# Reading a nanobody interface against a Neisseria periplasmic protein

The target is a periplasmic protein from Neisseria bacilliformis, or possibly one domain of it. The site of interest combines a helical surface with a stretch of strand near the C-terminus.

Target sequence: MNKKTALLTALVLAASVHAAQAKDIKIQENSAGLPAPLTQNLANTAVSMGVQEPLTIKKSGEGVSISGSNATRCNIKLNDGKIAGVSCK

The binder is a nanobody of 115 residues, with this starting sequence: QVQLVESGGGLVQAGGSLRLSCAASGFTDRILIMAWYRQAPGKEREWVAAINAGVGSTKYADSVKGRFTISRDNAKNTVYLQMNSLKPEDTAVYYCYVGALDPYWGQGTQVTVSA

Here is the predicted structure of the unmutated complex.
């Protein structure tokens, strides 16, 4: 059968590596004190809901509040260091 | 493995409509956000619309509000972008985005709006 599919998957991974550098989201303020991998996930989540960089990340209750250069703001709830809910206005 | 498959792009006259689809498969983590971005020639990729995969709330870029509608079929893990009243400035490659633990991008589908 067509083993070219596996090779094409490898080529797609090379393109995905190029896209991974877009994860460097500008954060101008981060007072939440969370581990770097979680901070990246929080930033990606907020940007994907329309918060524009640069971001401000602040601790808020059981999670964080994230805002940026536009009016959109997100509250993200955390449970055991994982995202439990997203609410953006 | 994670796959995002976009469809529904094409050539359409100004004032027309198109419906984009993005079928998501292979996710082992919970999907949090589904969104659409676009990139016009010579411009940076820009955010267009998003839907919260949990509560279903939606957000739109100002340039598309009232003309575009994002929606989701939870049973099929498919997100849609209904594009109405299309303008030449909507011409771009449209990319599906899915946010789970990590971000994932589709291959893009071309939308061309002629005068």
């Amino acid at each position: 059968m067509n083993k070219k599919t596996a090779l094409l998957t490898a080529l797609v991974l090379a393109a995905s590596v190029h896209a991974a550098q877009a994860k460097d989201i500008k954060i101008q303020e981060n007072s939440a004190g969370l581990p770097a991998p979680l901070t990246q996930n929080l930033a990606n989540t907020a940007v994907s809901m329309g918060v524009q960089e640069p971001l401000t990340i602040k601790k808020s209750g059981e999670g964080v509040s994230i805002s940026g250069s536009n009016a959109t703001r997100c509250n993200i709830k955390l449970n055991d260091g994982k995202i439990a809910g997203v609410s953006c206005k | 493995q994670v796959q995002l498959v976009e469809s529904g792009g094409g050539l359409v006259q100004a004032g027309g409509s198109l419906r984009l689809s993005c079928a998501a498969s292979g996710f082992t983590d919970r999907i949090l956000i589904m969104a659409w971005y676009r990139q016009a020639p010579g411009k940076e990729r820009e955010w267009v619309a998003a839907i919260n995969a949990g509560v279903g709330s939606t957000k739109y870029a100002d340039s598309v509000k009232g003309r575009f509608t994002i929606s989701r079929d939870n049973a099929k893990n498919t997100v849609y972008l209904q594009m109405n009243s299309l303008k030449p400035e909507d011409t771009a490659v449209y990319y599906c985005y899915v946010g789970a633990l990590d971000p994932y991008w589709g291959q893009g589908t071309q939308v061309t709006v002629s005068a």

Both chains are numbered sequentially, with no antibody numbering scheme. Every structure and binding outcome here is a computational estimate, and none has been measured. Each round mutates the parent sequence, meaning the best design so far, and is compared with it.

## Round 1: N52H

The binder's N52, in CDR2, hydrogen-bonds to the backbone of target V86. Would N52H be predicted to loosen the grip?

Yes, greatly, and the parent stays. The variant finds no reliable binding pose. A histidine ring may be too bulky to meet the strand as asparagine's small amide does.

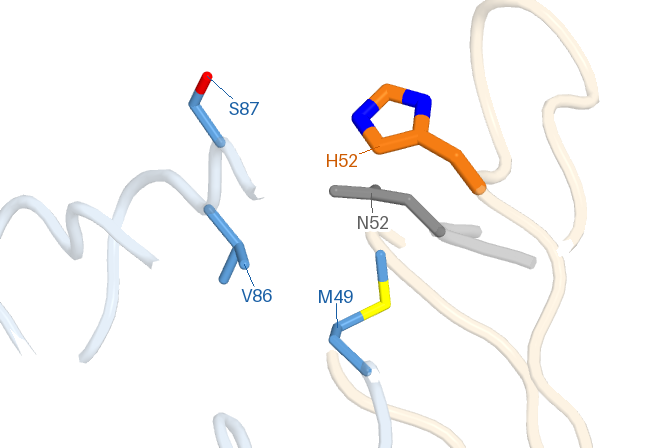
N52H near target M49, V86 and S87, with the old side chain gray, the new one orange and target residues blue. In every panel, a dashed line is a polar contact in that particular model; the description keeps to bonds found in a majority of the models.

## Round 2: V55T+P103K

The binder's V55, in CDR2, makes no lasting contact, and P103, in CDR3, only grazes target N44. Is V55T+P103K expected to keep, gain or lose binding?

It is likely to gain, and becomes the parent. K103 hydrogen-bonds to target N41 and T45 and rests against N44, while T55 brushes V86. Binder N52 picks up target M49, and binder R30 loses its bond to the backbone of target I83. Lysine plausibly suits this polar helix better than proline, which donates no hydrogen bonds, but neither mutation is tested alone.

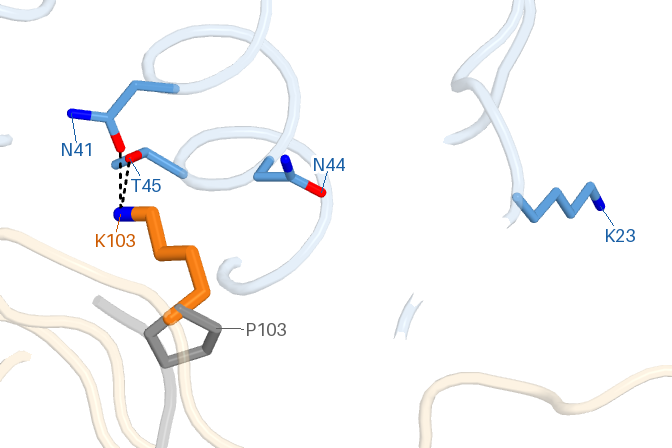
P103K beside target K23, N41, N44 and T45.

## Round 3: N52F

Binder N52 now lies against target M49 while bonding to the V86 backbone. Does N52F make a worse predicted binder than the parent?

Yes, far worse, with no dependable pose, so it is dropped. Phenylalanine could suit a methionine neighbor, but its side chain cannot hydrogen-bond and, like histidine, may crowd the strand.

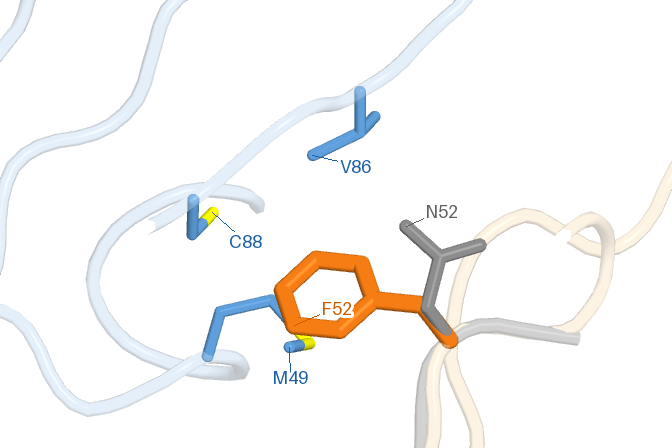
N52F laid onto the parent's pose, with target M49, V86 and C88.

## Round 4: K59V+K103L

Binder K59, in CDR2, leans on target K89, while K103 bonds to N41 and T45 and touches N44. Would K59V+K103L weaken the modelled hold?

Yes, sharply, and the parent stands. No convincing complex emerges. Both replacements are shorter and nonpolar, and leucine cannot reproduce the side-chain bonds to the helix, but either change could be responsible.

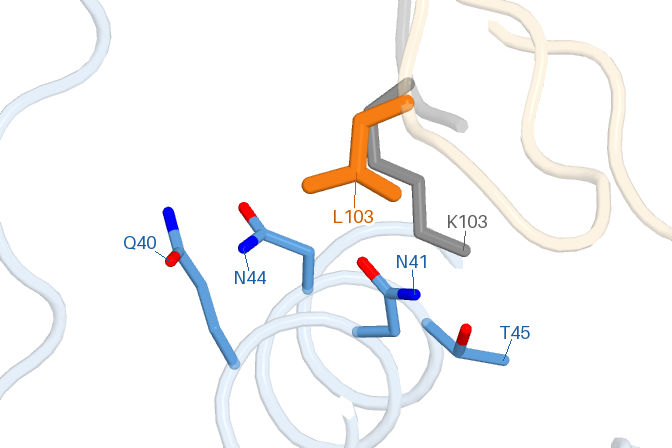
K103L with target Q40, N41, N44 and T45.

## Round 5: K59G

Here binder K59, the neighbor of target K89, changes alone. Should we expect K59G to keep, gain or lose binding?

It is expected to lose heavily and is set aside. The nanobody adopts a different pose, where G59 just skims target S48. Lysine's long side chain probably helps hold the binder against the end of the strand, and glycine may also loosen the binder's own backbone.

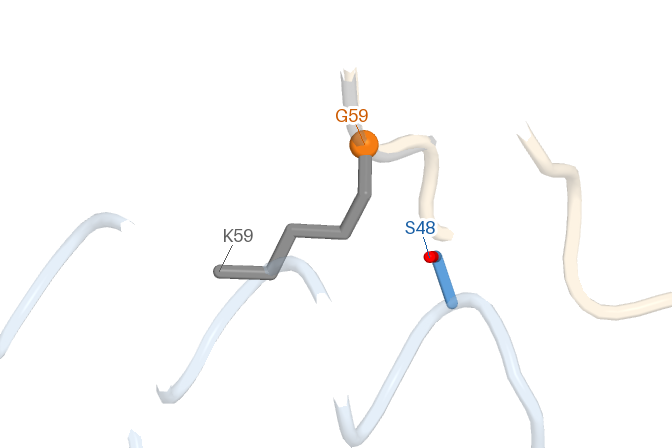
K59G near target S48, with the old binder laid onto the new pose.

## Round 6: Y97F

Binder Y97, at the base of CDR3, sits against target S48. Is the predicted binding worse after Y97F?

Yes, much worse, and the parent remains. The variant has no trustworthy pose. Only a hydroxyl is removed, which suggests a polar role for that group, though the contact with S48 alone does not explain the loss.

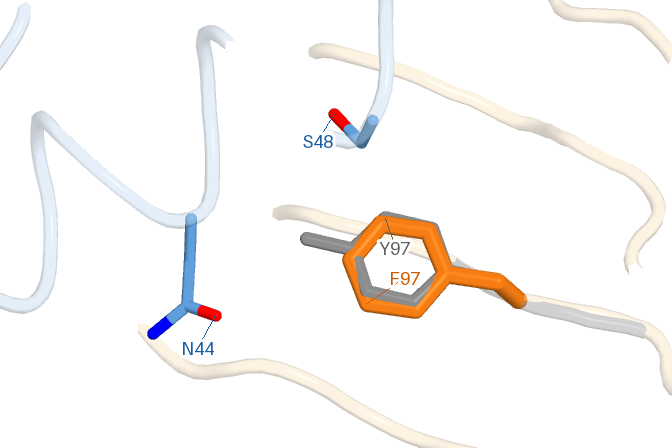
Y97F laid onto the parent's pose, with target N44 and S48.

## Round 7: T55Y

Binder T55 makes only glancing contact with target V86. Would T55Y cost the nanobody any of its computed grip?

Yes, a great deal, so threonine stays. The variant fails to settle on the target. So faint a contact cannot account for this; perhaps the CDR2 loop has room for valine or threonine but not a large ring.

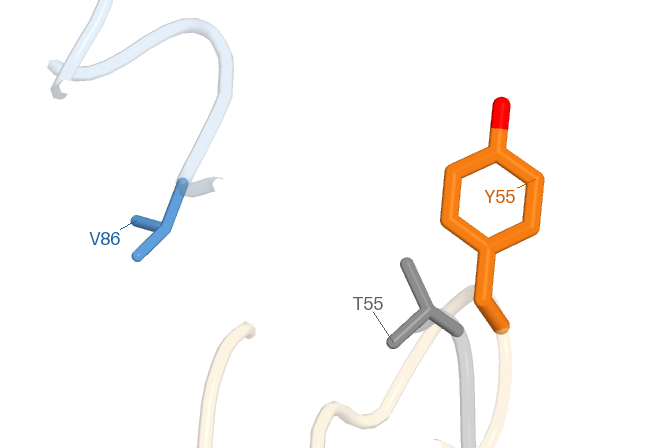
T55Y beside target V86.

## Round 8: I33L+Y97S

Binder I33, in CDR1, nestles against target T45, S48 and M49, and Y97 also meets S48. Is I33L+Y97S predicted to keep, gain or lose binding?

A large loss is predicted, with no credible pose, and the parent is kept. Leucine moves the side chain's branch point, and serine gives up the aromatic ring. Either could spoil the fit to the helix, though round 6 already shows position 97 to be sensitive.

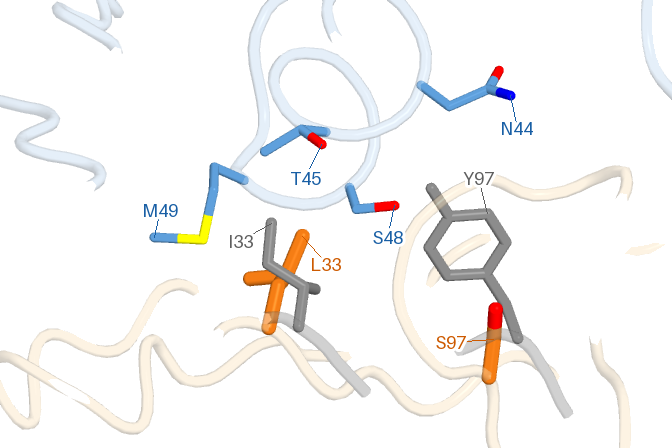
I33L+Y97S with target N44, T45, S48 and M49.

## Round 9: I51K+N52F

Binder I51, in CDR2, scarcely reaches target M49, while N52 contacts M49 and the V86 backbone. Does I51K+N52F give a poorer binder in the model?

Yes, far poorer, and it is discarded. Its placement on the target is unresolved. N52F does the same alone, so we learn only that I51K does not rescue it.

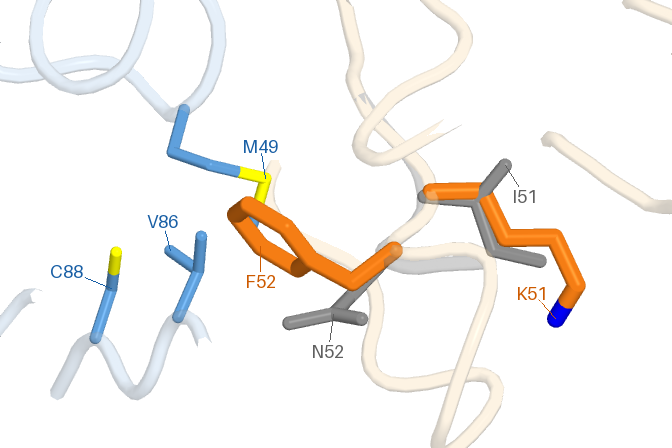
I51K+N52F laid onto the parent's pose, with target M49, V86 and C88.

## Round 10: K103Y

Binder K103 bonds to target N41 and T45 and lies along N44. Would K103Y be expected to loosen the hold?

No, the predicted hold tightens, and this is the new parent. Y103 hydrogen-bonds to target Q21, Q40 and N44, resting against these and N41. Binder I33 gains target V86 and the L101 backbone bonds to target N41, while N52 lets go of M49. Tyrosine seems to suit this amide-rich patch by offering both a broad face and a polar tip; a positive charge appears unnecessary.

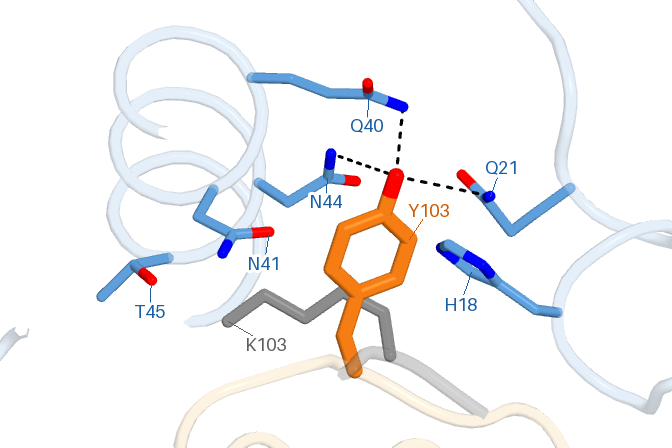
K103Y among target H18, Q21, Q40, N41, N44 and T45.

## Round 11: I33D

Binder I33 now touches target T45, M49 and V86. Is I33D likely to keep, gain or lose binding?

It is predicted to lose a great deal and is not kept. D33 hydrogen-bonds to target S48 and still meets M49, but no longer T45 or V86. Binder A35 and Y37 pick up target S48 and V47, respectively. These additions probably cannot repay the cost of placing a charge against a largely nonpolar surface.

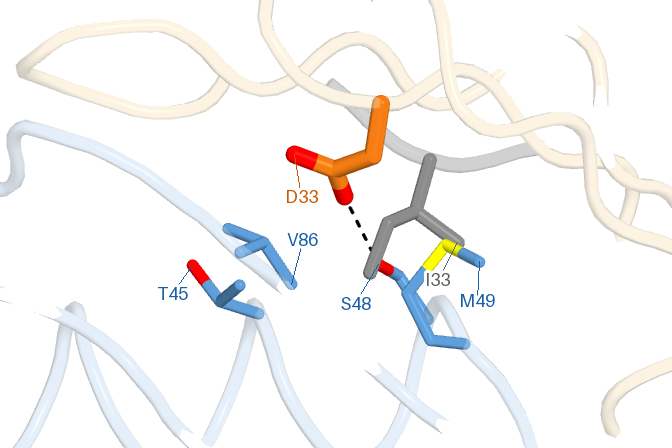
I33D with target T45, S48, M49 and V86.

## Round 12: D102E+Y103D

Binder D102, in CDR3, lightly touches target H18 and N41, while Y103 engages Q21, Q40, N41 and N44. Is the modelled binder worse after D102E+Y103D?

Yes, by a wide margin, and the parent holds. No reliable pose is found. Aspartate probably lacks tyrosine's reach across the amide patch, but this pair cannot separate the two mutations.

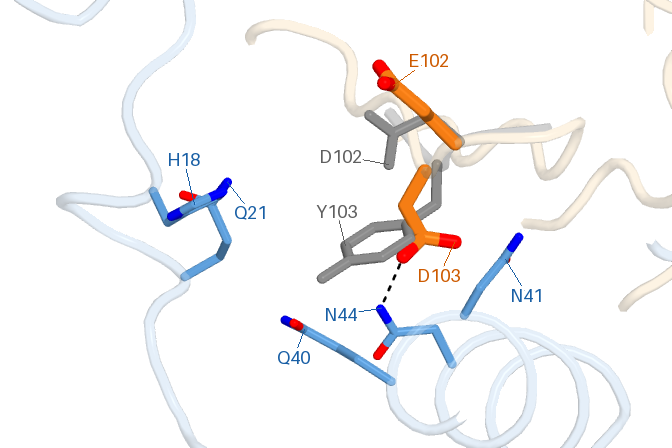
D102E+Y103D near target H18, Q21, Q40, N41 and N44.

## Round 13: D102E

Now binder D102, with its faint contacts to target H18 and N41, changes alone. Would D102E slacken the predicted grip?

No, it stays about the same, and the parent is retained. The pose shifts, and E102 lies against target K4 and forms a salt bridge with it. An exposed ion pair may add little when water competes for both partners. This result points to Y103D as the main problem in round 12.

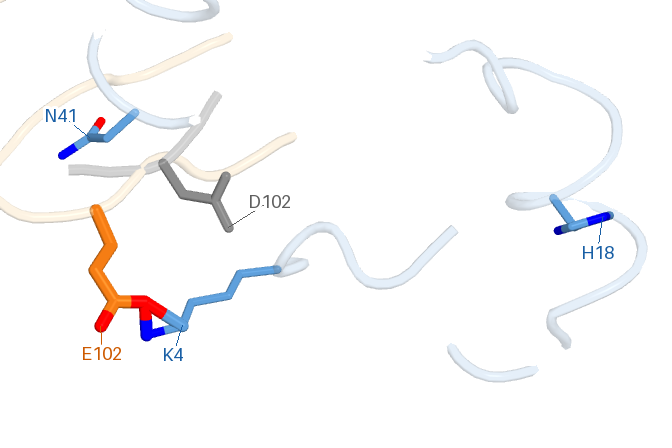
D102E with target K4, H18 and N41.

## Round 14: K59Y

In this parent, binder K59 rests on target K89 and bonds to its backbone. Do we expect K59Y to keep, gain or lose binding?

It is likely to lose, so lysine stays. In a shifted pose, Y59 contacts target M49 and C88 and bonds to the C88 backbone. Binder Y37 gains target V47, while I33 loses V86. The loss is milder than with glycine in the earlier parent, suggesting that a large side chain partly substitutes for lysine's reach to K89.

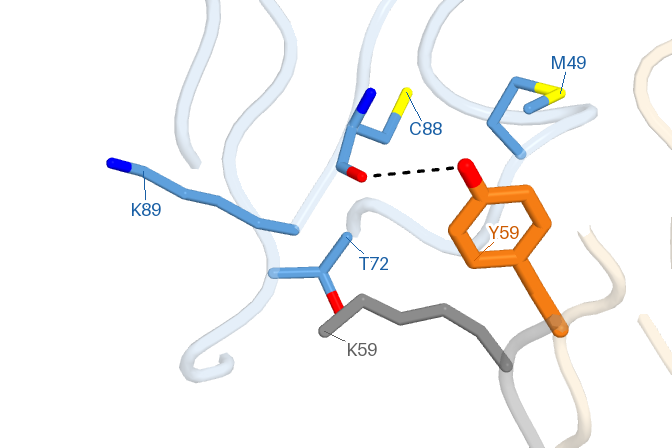
K59Y beside target M49, T72, C88 and K89.

## Round 15: A50I+L101S

Binder A50, in CDR2, touches target M49. L101, in CDR3, leans on target K82 and bonds through its own backbone to N41. Is A50I+L101S computed to bind worse than the parent?

Yes, far worse, with no settled pose, and it is dropped. Isoleucine may crowd M49, or serine may be too short to reach K82; the two effects cannot be told apart.

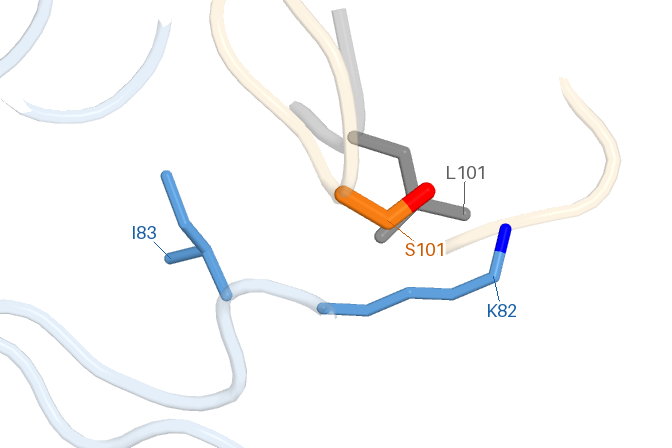
L101S near target K82 and I83.

## Round 16: L101Q

Binder L101 meets target K82 with its side chain and N41 with its backbone. Would L101Q loosen the modelled grip?

No, it is predicted to tighten greatly, and the variant becomes the parent. Q101 keeps both contacts, settles against target I83 and hydrogen-bonds to that residue's backbone. Binder N52 regains target M49, while I33 loses V86. Glutamine likely works because it is long enough to reach the strand and ends in an amide that can pair with it.

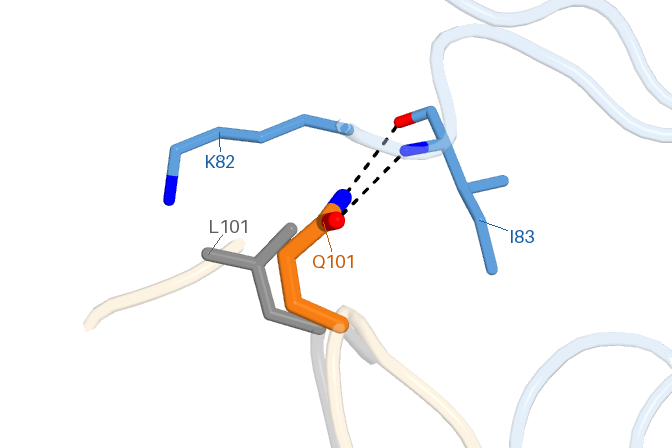
L101Q beside target K82 and I83.

## Round 17: A50F

Binder A50 presents just a methyl group to target M49. Is A50F expected to keep, gain or lose binding?

It is expected to lose, and the parent stays. F50 still touches M49, and binder I33, Y37 and K59 gain target V86, V47 and T72, respectively. However, N52 loses M49. The ring may disturb a close fit around the methionine that the added contacts do not make up for.

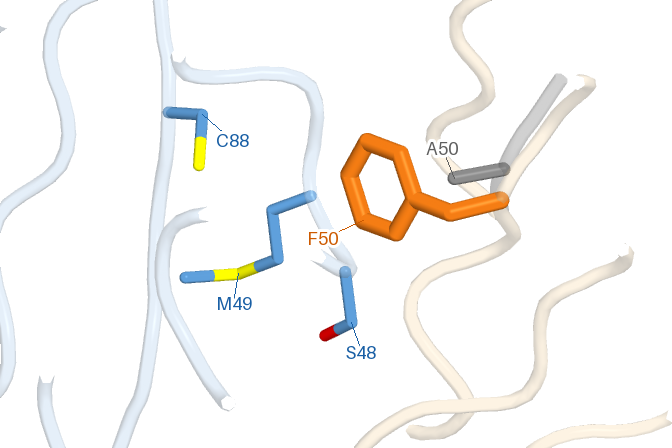
A50F with target S48, M49 and C88.

## What this target wants from a binder

The best design is that of round 16, carrying V55T+L101Q+P103Y. It has a confidently modelled interface and is predicted to bind far better than the starting nanobody.

Final sequence: QVQLVESGGGLVQAGGSLRLSCAASGFTDRILIMAWYRQAPGKEREWVAAINAGTGSTKYADSVKGRFTISRDNAKNTVYLQMNSLKPEDTAVYYCYVGAQDYYWGQGTQVTVSA

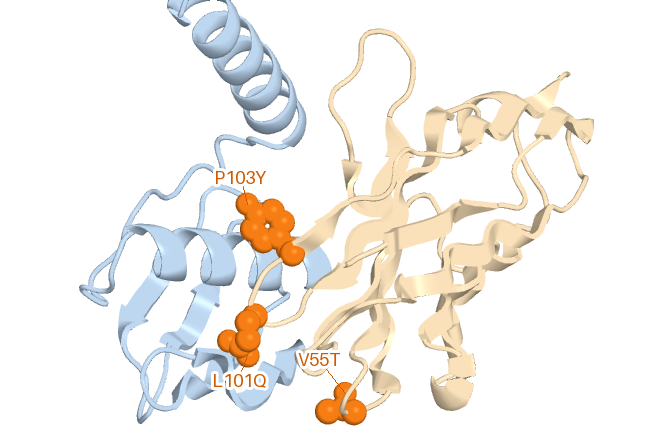
The final complex, with the target pale blue, the binder pale orange and the side chains that differ from the start as orange spheres.

The predictions favor a close fit around target M49, supplied by binder I33, W47, A50 and N52, with position 33 nonpolar and position 50 small. On the same helix, binder Y37 and W47 bond to the S48 backbone. Y97 rests on S48 and bonds to the N44 backbone, which may explain why its hydroxyl matters. Target Q40, N41 and N44 are best served by a large, hydrogen-bonding side chain at binder position 103, with tyrosine ahead of lysine.

Along the target's strand, the predictions favor polar side chains that meet the backbone: binder Q101 at I83, R30 at A84 and N52 at V86. Binder L32 adds nonpolar contact with I83, and the long K59 reaches target K89.

They disfavor rings at binder positions 50, 52 and 55, aspartate at 33 and probably 103, and the replacements tried for K59 and Y97. Extra contacts, even a salt bridge, do not by themselves raise predicted binding.